# A nanobody against UPF0235 protein CMH61_00180

A leucine at the very end of the chain marks this site on UPF0235 protein CMH61_00180, from the DPANN group. Nearby lie other hydrophobic side chains, serines and charged residues. All structures and binding outcomes here were predictions, with no affinity measurements behind them.

Target: MSINLSKYITNSTLKVRVVPNSSRTELVEENNQLKLYLKSVPEKGKANRELVRYFRRCLKLSVEIISGKTSRNKVLRIL

Starting nanobody: QVQLVESGGGLVQAGGSLRLSCAASGITSEIGNMAWYRQDPGKQRALVARIYRGGLPLYDDSVKGRFTISRDNAKNTVHLQMNSLKPEDTAVYYCNAFSLRDREEYWGQGTQVTVSS

A model of the two together, with the target as the first chain:
């Protein structure tokens, strides 16, 4: 079942909670929040690059992280 | 540089339909989101609908269920199908696109939509 991303987009921004060091890369919806599992270790920069690549390749969305670059709670701007 | 040209505006009776089209030309290799805005006299342009490269649409609440935005990435065109039009939809409609290459937004010159009661 696909996620309706439009309900999470406000003013071209999207909030997501990242779970690094996971066995999979997958966006899920839990309790009306977006959670993104990433395979990357929680090393600065690696999870962020995987996040951007995932959105571009799998969701066809070009994003940039505008808040939370060192936090699991990220705010993305959709371009 | 990107140039945007709107078409499809005009006069229509309430309850009718119009299809707006916008074609991008110039350096169009990496167009990001595209959008339709409207402008009422004396007011700032307001978002009507936006569509991202992958086809995800967003709508202002006032047009949900009545308007459909779509795009053709190969032709760099965006369309707004406007159904069940109301006199309140009367405005100048502007095409907008964000160039990922230029990291700038571009605007068309606008097309008038007039809905008569």
């Amino acid at each position: 079942m696909s996620i309706n991303l439009s309900k999470y987009i406000t003013n071209s921004t999207l909030k997501v909670r990242v779970v690094p060091n996971s066995s999979r890369t997958e966006l899920v919806e839990e309790n009306n929040q977006l959670k993104l599992y990433l395979k990357s270790v929680p090393e600065k920069g690696k999870a962020n690059r995987e996040l951007v690549r995932y959105f571009r390749r799998c969701l066809k969305l070009s994003v940039e992280i505008i808040s939370g670059k060192t936090s699991r709670n990220k705010v993305l701007r959709i371009l | 540089q990107v140039q945007l040209v709107e078409s499809g505006g005009g006069l229509v009776q309430a309850g009718g339909s119009l299809r707006l089209s916008c074609a991008a030309s110039g350096i169009t290799s990496e167009i990001g989101n595209m959008a339709w805005y409207r402008q009422d006299p004396g007011k700032q342009r307001a978002l009507v609908a936006r569509i991202y490269r992958g086809g995800l649409p967003l709508y202002d609440d006032s047009v949900k269920g009545r308007f459909t935005i779509s795009r053709d990435n190969a032709k760099n065109t965006v369309h707004l199908q406007m159904n069940s039009l109301k006199p309140e939809d009367t405005a100048v409609y502007y095409c907008n696109a964000f160039s990922l290459r230029d990291r700038e937004e571009y605007w068309g010159q606008g097309t008038q939509v007039t809905v008569s009661s």

Residues were numbered sequentially along each chain, not by an antibody scheme. Each mutant was built on the current lead, the best design so far, and compared with it.

## CDR2 and its neighbouring loops

The first mutant, carrying Leu58 to Tyr, was predicted to bind far worse than the starting design. Leu58, in CDR2, had packed against the target's Ser6 and Ile9. With tyrosine, no reliable pose emerged, suggesting too little room for a ring.

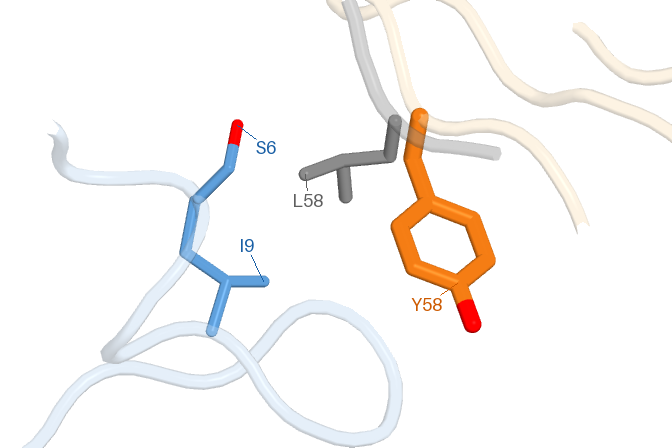
Leu58 to Tyr beside target Ser6 and Ile9, with the old side chain gray, the new one orange and target residues blue. In every panel, a dashed line is a polar contact in that particular model; the text follows the consensus of the predictions, so the two can differ.

Tyr52 to Phe, Leu56 to Arg, Pro57 to Lys and Leu100 to Phe together sent predicted binding sharply down. Binder Tyr52 had hydrogen-bonded to target Ser12 and lain against Leu61 and Ile78. Binder Leu56 had met Leu61, Pro57 had grazed Ser6, and Leu100 had covered Ser62 and Leu79. The mutant could not be placed confidently. Charge beside a hydrophobic patch may have hurt, but no mutation was isolated.

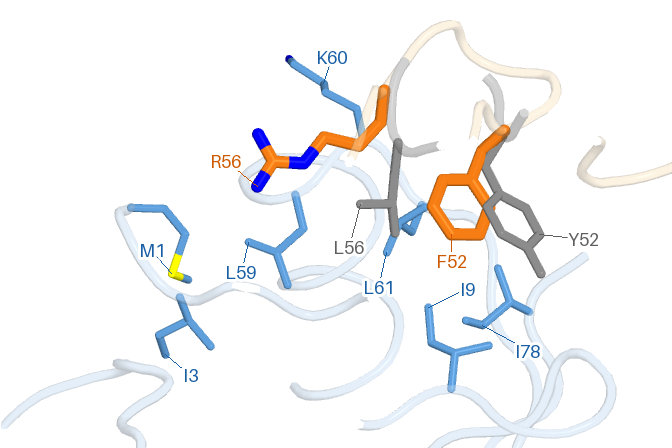
Tyr52 to Phe and Leu56 to Arg near target Ile9, Leu59, Lys60, Leu61 and Ile78.

Given Gly54 to Val, the binder was expected to bind much more weakly. Gly54 had formed a backbone-to-backbone hydrogen bond with target Lys60, and the mutant lacked a convincing pose. Valine branches close to the backbone, which may have strained the loop.

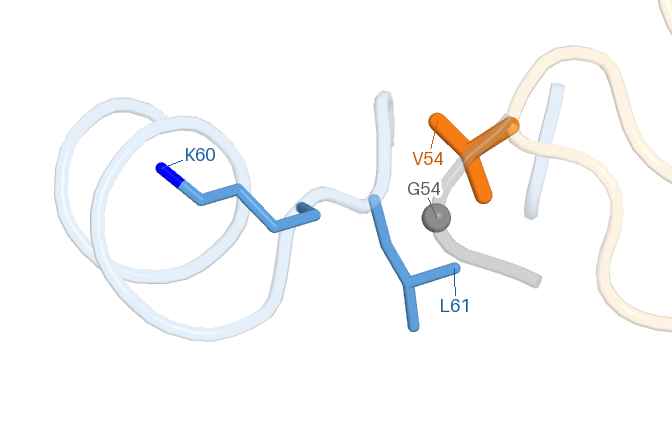
Gly54 to Val beside target Lys60 and Leu61.

Tyr52 to Leu greatly destabilized the modelled complex, leaving no dependable pose. Leucine offered neither a hydroxyl for target Ser12 nor a flat ring for Leu61 and Ile78, and either loss could have mattered.

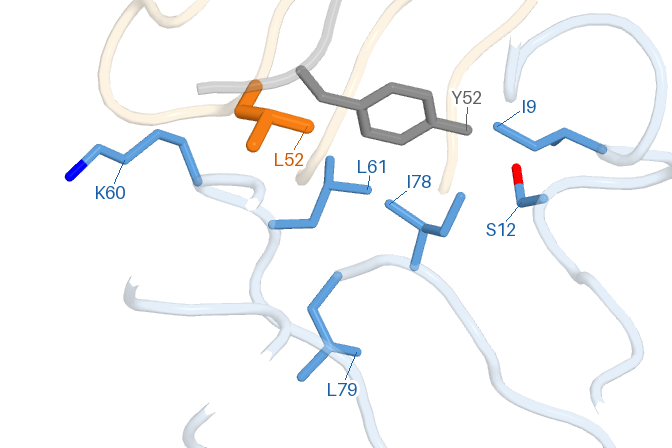
Tyr52 to Leu among target Ile9, Ser12, Leu61 and Ile78.

A mutant pairing Gly32 to Glu with Leu58 to Tyr fell far below the current lead in predicted binding. Gly32, in CDR1, had only brushed target Leu79. The pose was again uncertain, as with Tyr58 alone, so the glutamate's own effect stayed unknown.

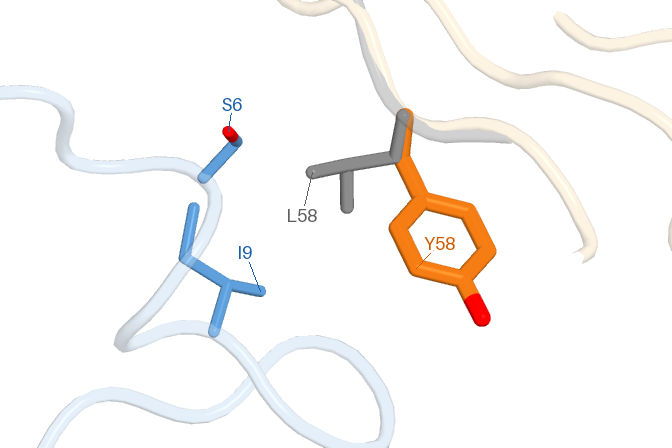
Leu58 to Tyr near target Ser6 and Ile9, with the mutant laid onto the earlier pose.

With Gly54 to Arg, predicted binding was about flat. Arginine packed against target Lys60 and Leu61 in place of the glycine's hydrogen bond, while binder Arg53 gained a backbone bond to Leu79. Binder Tyr52 traded Leu61 for packing on Ser12 and Leu79, and Asn33 lost Leu79. Gains apparently offset losses, and arginine, unbranched near the backbone, seemed easier to accommodate than valine. Gly54 stayed.

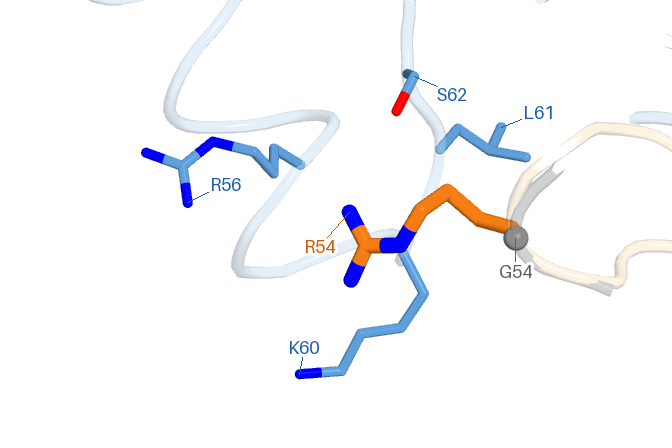
Gly54 to Arg near target Arg56, Lys60, Leu61 and Ser62, with the old binder laid onto the new pose.

Given Leu58 to Val, the binder was predicted to bind better, and this became the current lead. Valine reached the same target residues, Ser6 and Ile9. Considered alongside tyrosine, it suggested that a compact side chain sat more comfortably against this helix and the loop after it.

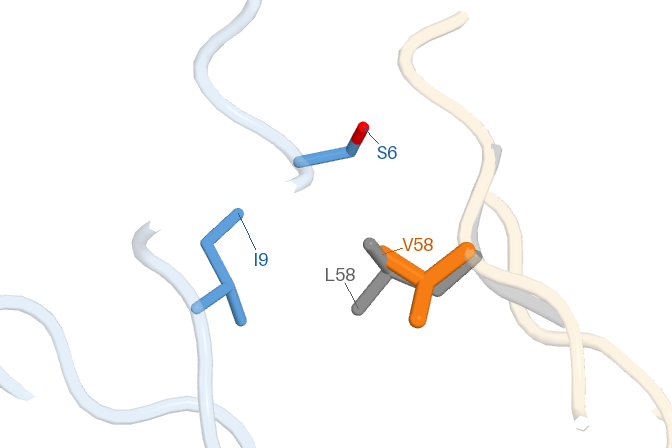
Leu58 to Val against target Ser6 and Ile9.

## Around the target's C-terminus and the loop periphery

Phe98 to Tyr, in CDR3, left the modelled complex about as stable and was not kept. Both rings packed against target Leu79, and the hydroxyl found no new partner.

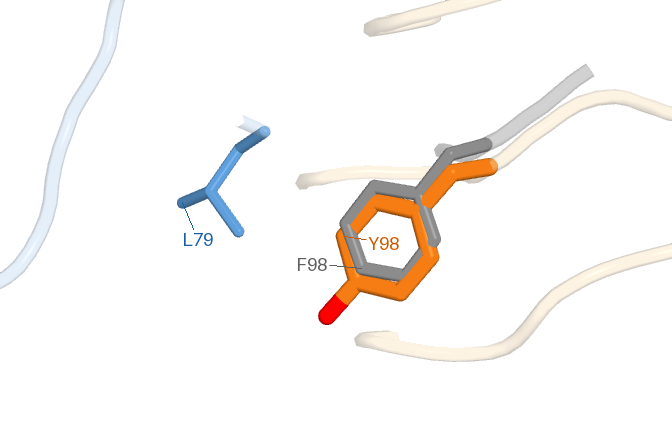
Phe98 to Tyr beside target Leu79.

The mutant carrying Tyr52 to Lys, Arg53 to Leu, Leu100 to Phe and Arg103 to Asn was predicted to underperform the current lead badly. Binder Tyr52 had contacted target Ile9, Ser12, Leu61 and Ile78, Arg53 had skimmed Lys60, Leu100 had met Leu79, and Arg103 had formed a salt bridge with Glu64. No trustworthy pose remained. Placing lysine among hydrophobic residues and removing the salt bridge were both plausible causes.

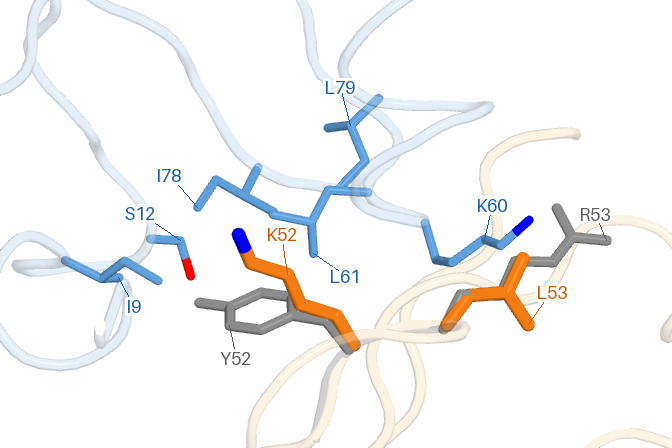
Tyr52 to Lys and Arg53 to Leu near target Ile9, Ser12, Lys60, Leu61 and Ile78, with the mutant laid onto the earlier pose.

Met34 to Tyr, in CDR1, left computed binding roughly level. Neither side chain steadily touched the target, although binder Leu100 picked up packing on Ser62. The current lead was unchanged.

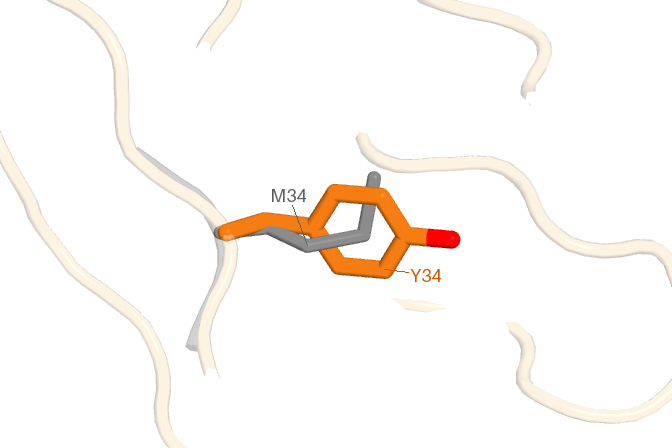
Met34 to Tyr, with no target residue close enough to draw.

Given Gly55 to Asp, the binder was expected to bind much as before. Position 55 made no lasting contact either way. Neighbouring Leu56 gained packing on target Leu5, Ser6 and Ile9, but this brought no clear benefit, and the mutation was set aside.

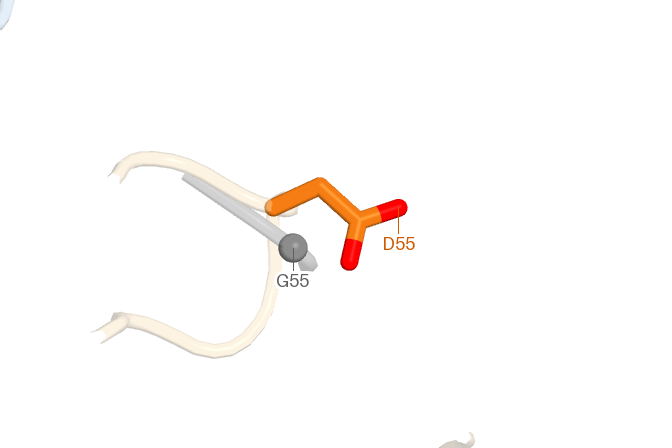
Gly55 to Asp, with no target residue within drawing range.

Ser29 to Gly with Arg53 to Gly stabilized the modelled complex, and both were carried forward. Binder position 29 stayed out of steady contact, and position 53 still only grazed target Lys60, so the contacts did not explain the gain. Greater loop freedom or less positive charge near that lysine might have contributed.

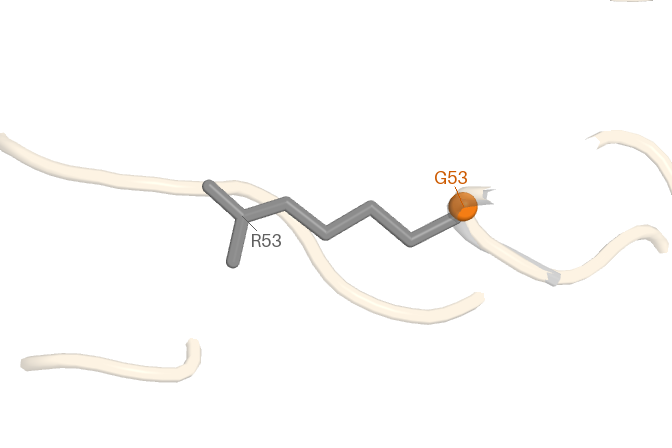
Arg53 to Gly, with no target residue near enough to show.

## The face over Ile9, Leu61 and Ile78

A mutant with Arg50 to Phe, Tyr52 to Leu, Val58 to Leu and Phe98 to Met trailed the current lead by a wide margin in predicted binding. Binder positions 50 and 52 both lost hydrogen bonds to target Ser12, with Phe50 resting on Ile78 and Leu52 keeping only Leu61. Leu58 scarcely reached Ile9, while Met98 met Arg77 and Leu79.

The pose shifted. Binder Asn33 now bonded to target Ser12 and the Ile78 backbone, and Tyr37 to the Asn11 backbone, but the Gly54 bond to Lys60 and the Leu56 contact with Leu61 disappeared. The new bonds apparently could not compensate for disrupting CDR2.

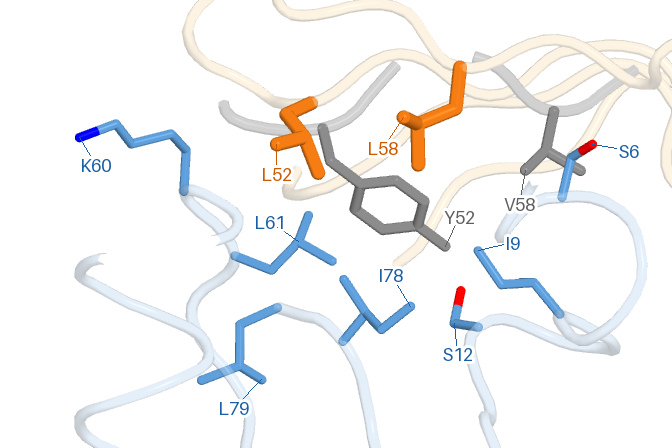
Tyr52 to Leu and Val58 to Leu near target Ser6, Ile9, Ser12, Leu61 and Ile78.

Met34 to Tyr, Tyr52 to Phe, Gly55 to Asp and Phe98 to Tyr together raised predicted binding, giving a new current lead. Phe52 gave up the hydrogen bond to target Ser12 and the Leu61 contact, packing instead on Ile9, Ser12 and Ile78. Binder Tyr98 still covered Leu79, Tyr34 and Asp55 had no steady contacts, and Leu56 again spread onto Leu5, Ser6 and Ile9. The hydroxyl at 52 thus appeared dispensable. The other three mutations had each been neutral in an earlier lead, but Phe52 was never tested alone, so credit belonged to the combination.

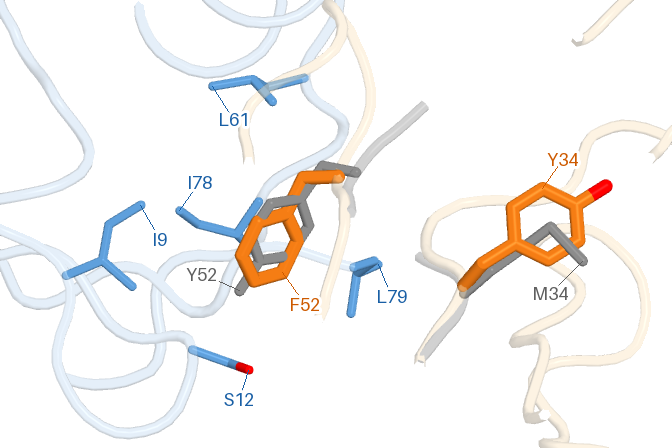
Tyr52 to Phe and Met34 to Tyr, shown with target Ile9, Ser12, Leu61, Ile78 and Leu79.

Given Phe52 to Ile, the binder was expected to bind far less well. The ring had spanned target Ile9, Ser12 and Ile78, and isoleucine yielded no credible pose. As with leucine, hydrophobicity alone seemed insufficient without the aromatic shape.

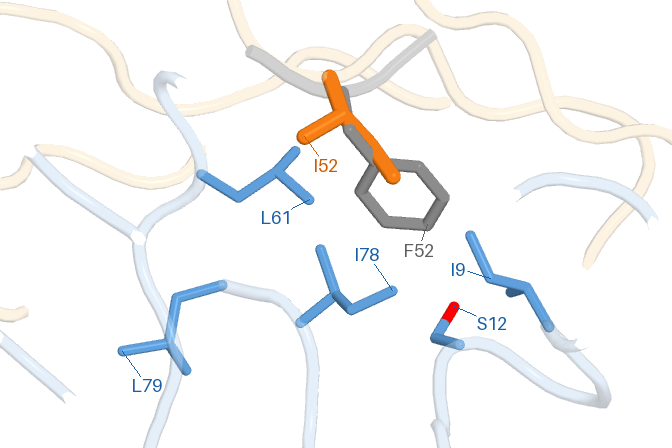
Phe52 to Ile among target Ile9, Ser12, Leu61 and Ile78.

Asn33 to Leu with Leu56 to Asn severely destabilized the modelled complex, whose pose became uncertain. Binder Asn33 had touched target Leu79, and Leu56 had lain across Leu5, Ser6, Ile9 and Leu61. A polar amide probably suited that greasy patch poorly, though the two mutations were not separated.

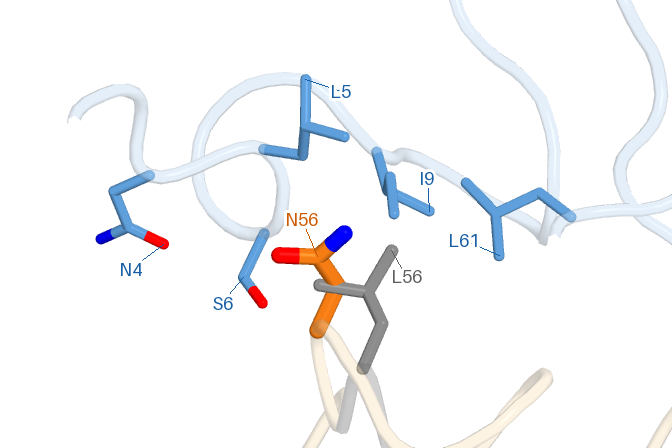
Leu56 to Asn near target Leu5, Ser6, Ile9 and Leu61, with the mutant laid onto the earlier pose.

## What the site favors

The best design combined Ser29 to Gly, Met34 to Tyr, Tyr52 to Phe, Arg53 to Gly, Gly55 to Asp, Leu58 to Val and Phe98 to Tyr. It was predicted to bind far better than the start, with a confidently modelled interface.

Final nanobody: QVQLVESGGGLVQAGGSLRLSCAASGITGEIGNYAWYRQDPGKQRALVARIFGGDLPVYDDSVKGRFTISRDNAKNTVHLQMNSLKPEDTAVYYCNAYSLRDREEYWGQGTQVTVSS

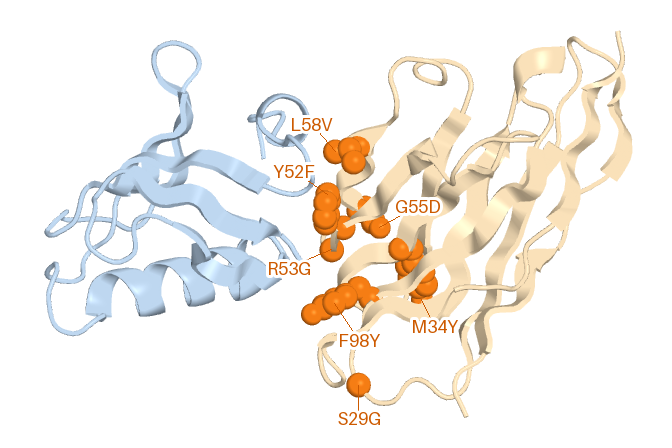
The final complex, with the target pale blue, the binder pale orange and side chains differing from the start as orange spheres.

The predictions favored an interface centred on CDR2: an aromatic ring at binder position 52 over target Ile9, Ser12 and Ile78, a compact valine at 58 against Ser6 and Ile9, and leucine at 56 across Leu5, Ser6, Ile9 and Leu61. Target Leu79 was covered by binder Asn33, Leu100 and either Phe or Tyr at 98.

Polar links completed the modelled interface, though their individual worth was not established. Binder Glu30 and Arg103 formed salt bridges with target Arg56 and Glu64, Arg50 bonded to Ser12, and the backbones of Gly54 and Pro57 bonded to Lys60 and Ser6.

The predictions argued against aliphatic residues at 52, tyrosine at 58 and valine at 54. Less certainly, since they came only in combinations, they also disfavored lysine at 52 and polar or charged side chains at 56.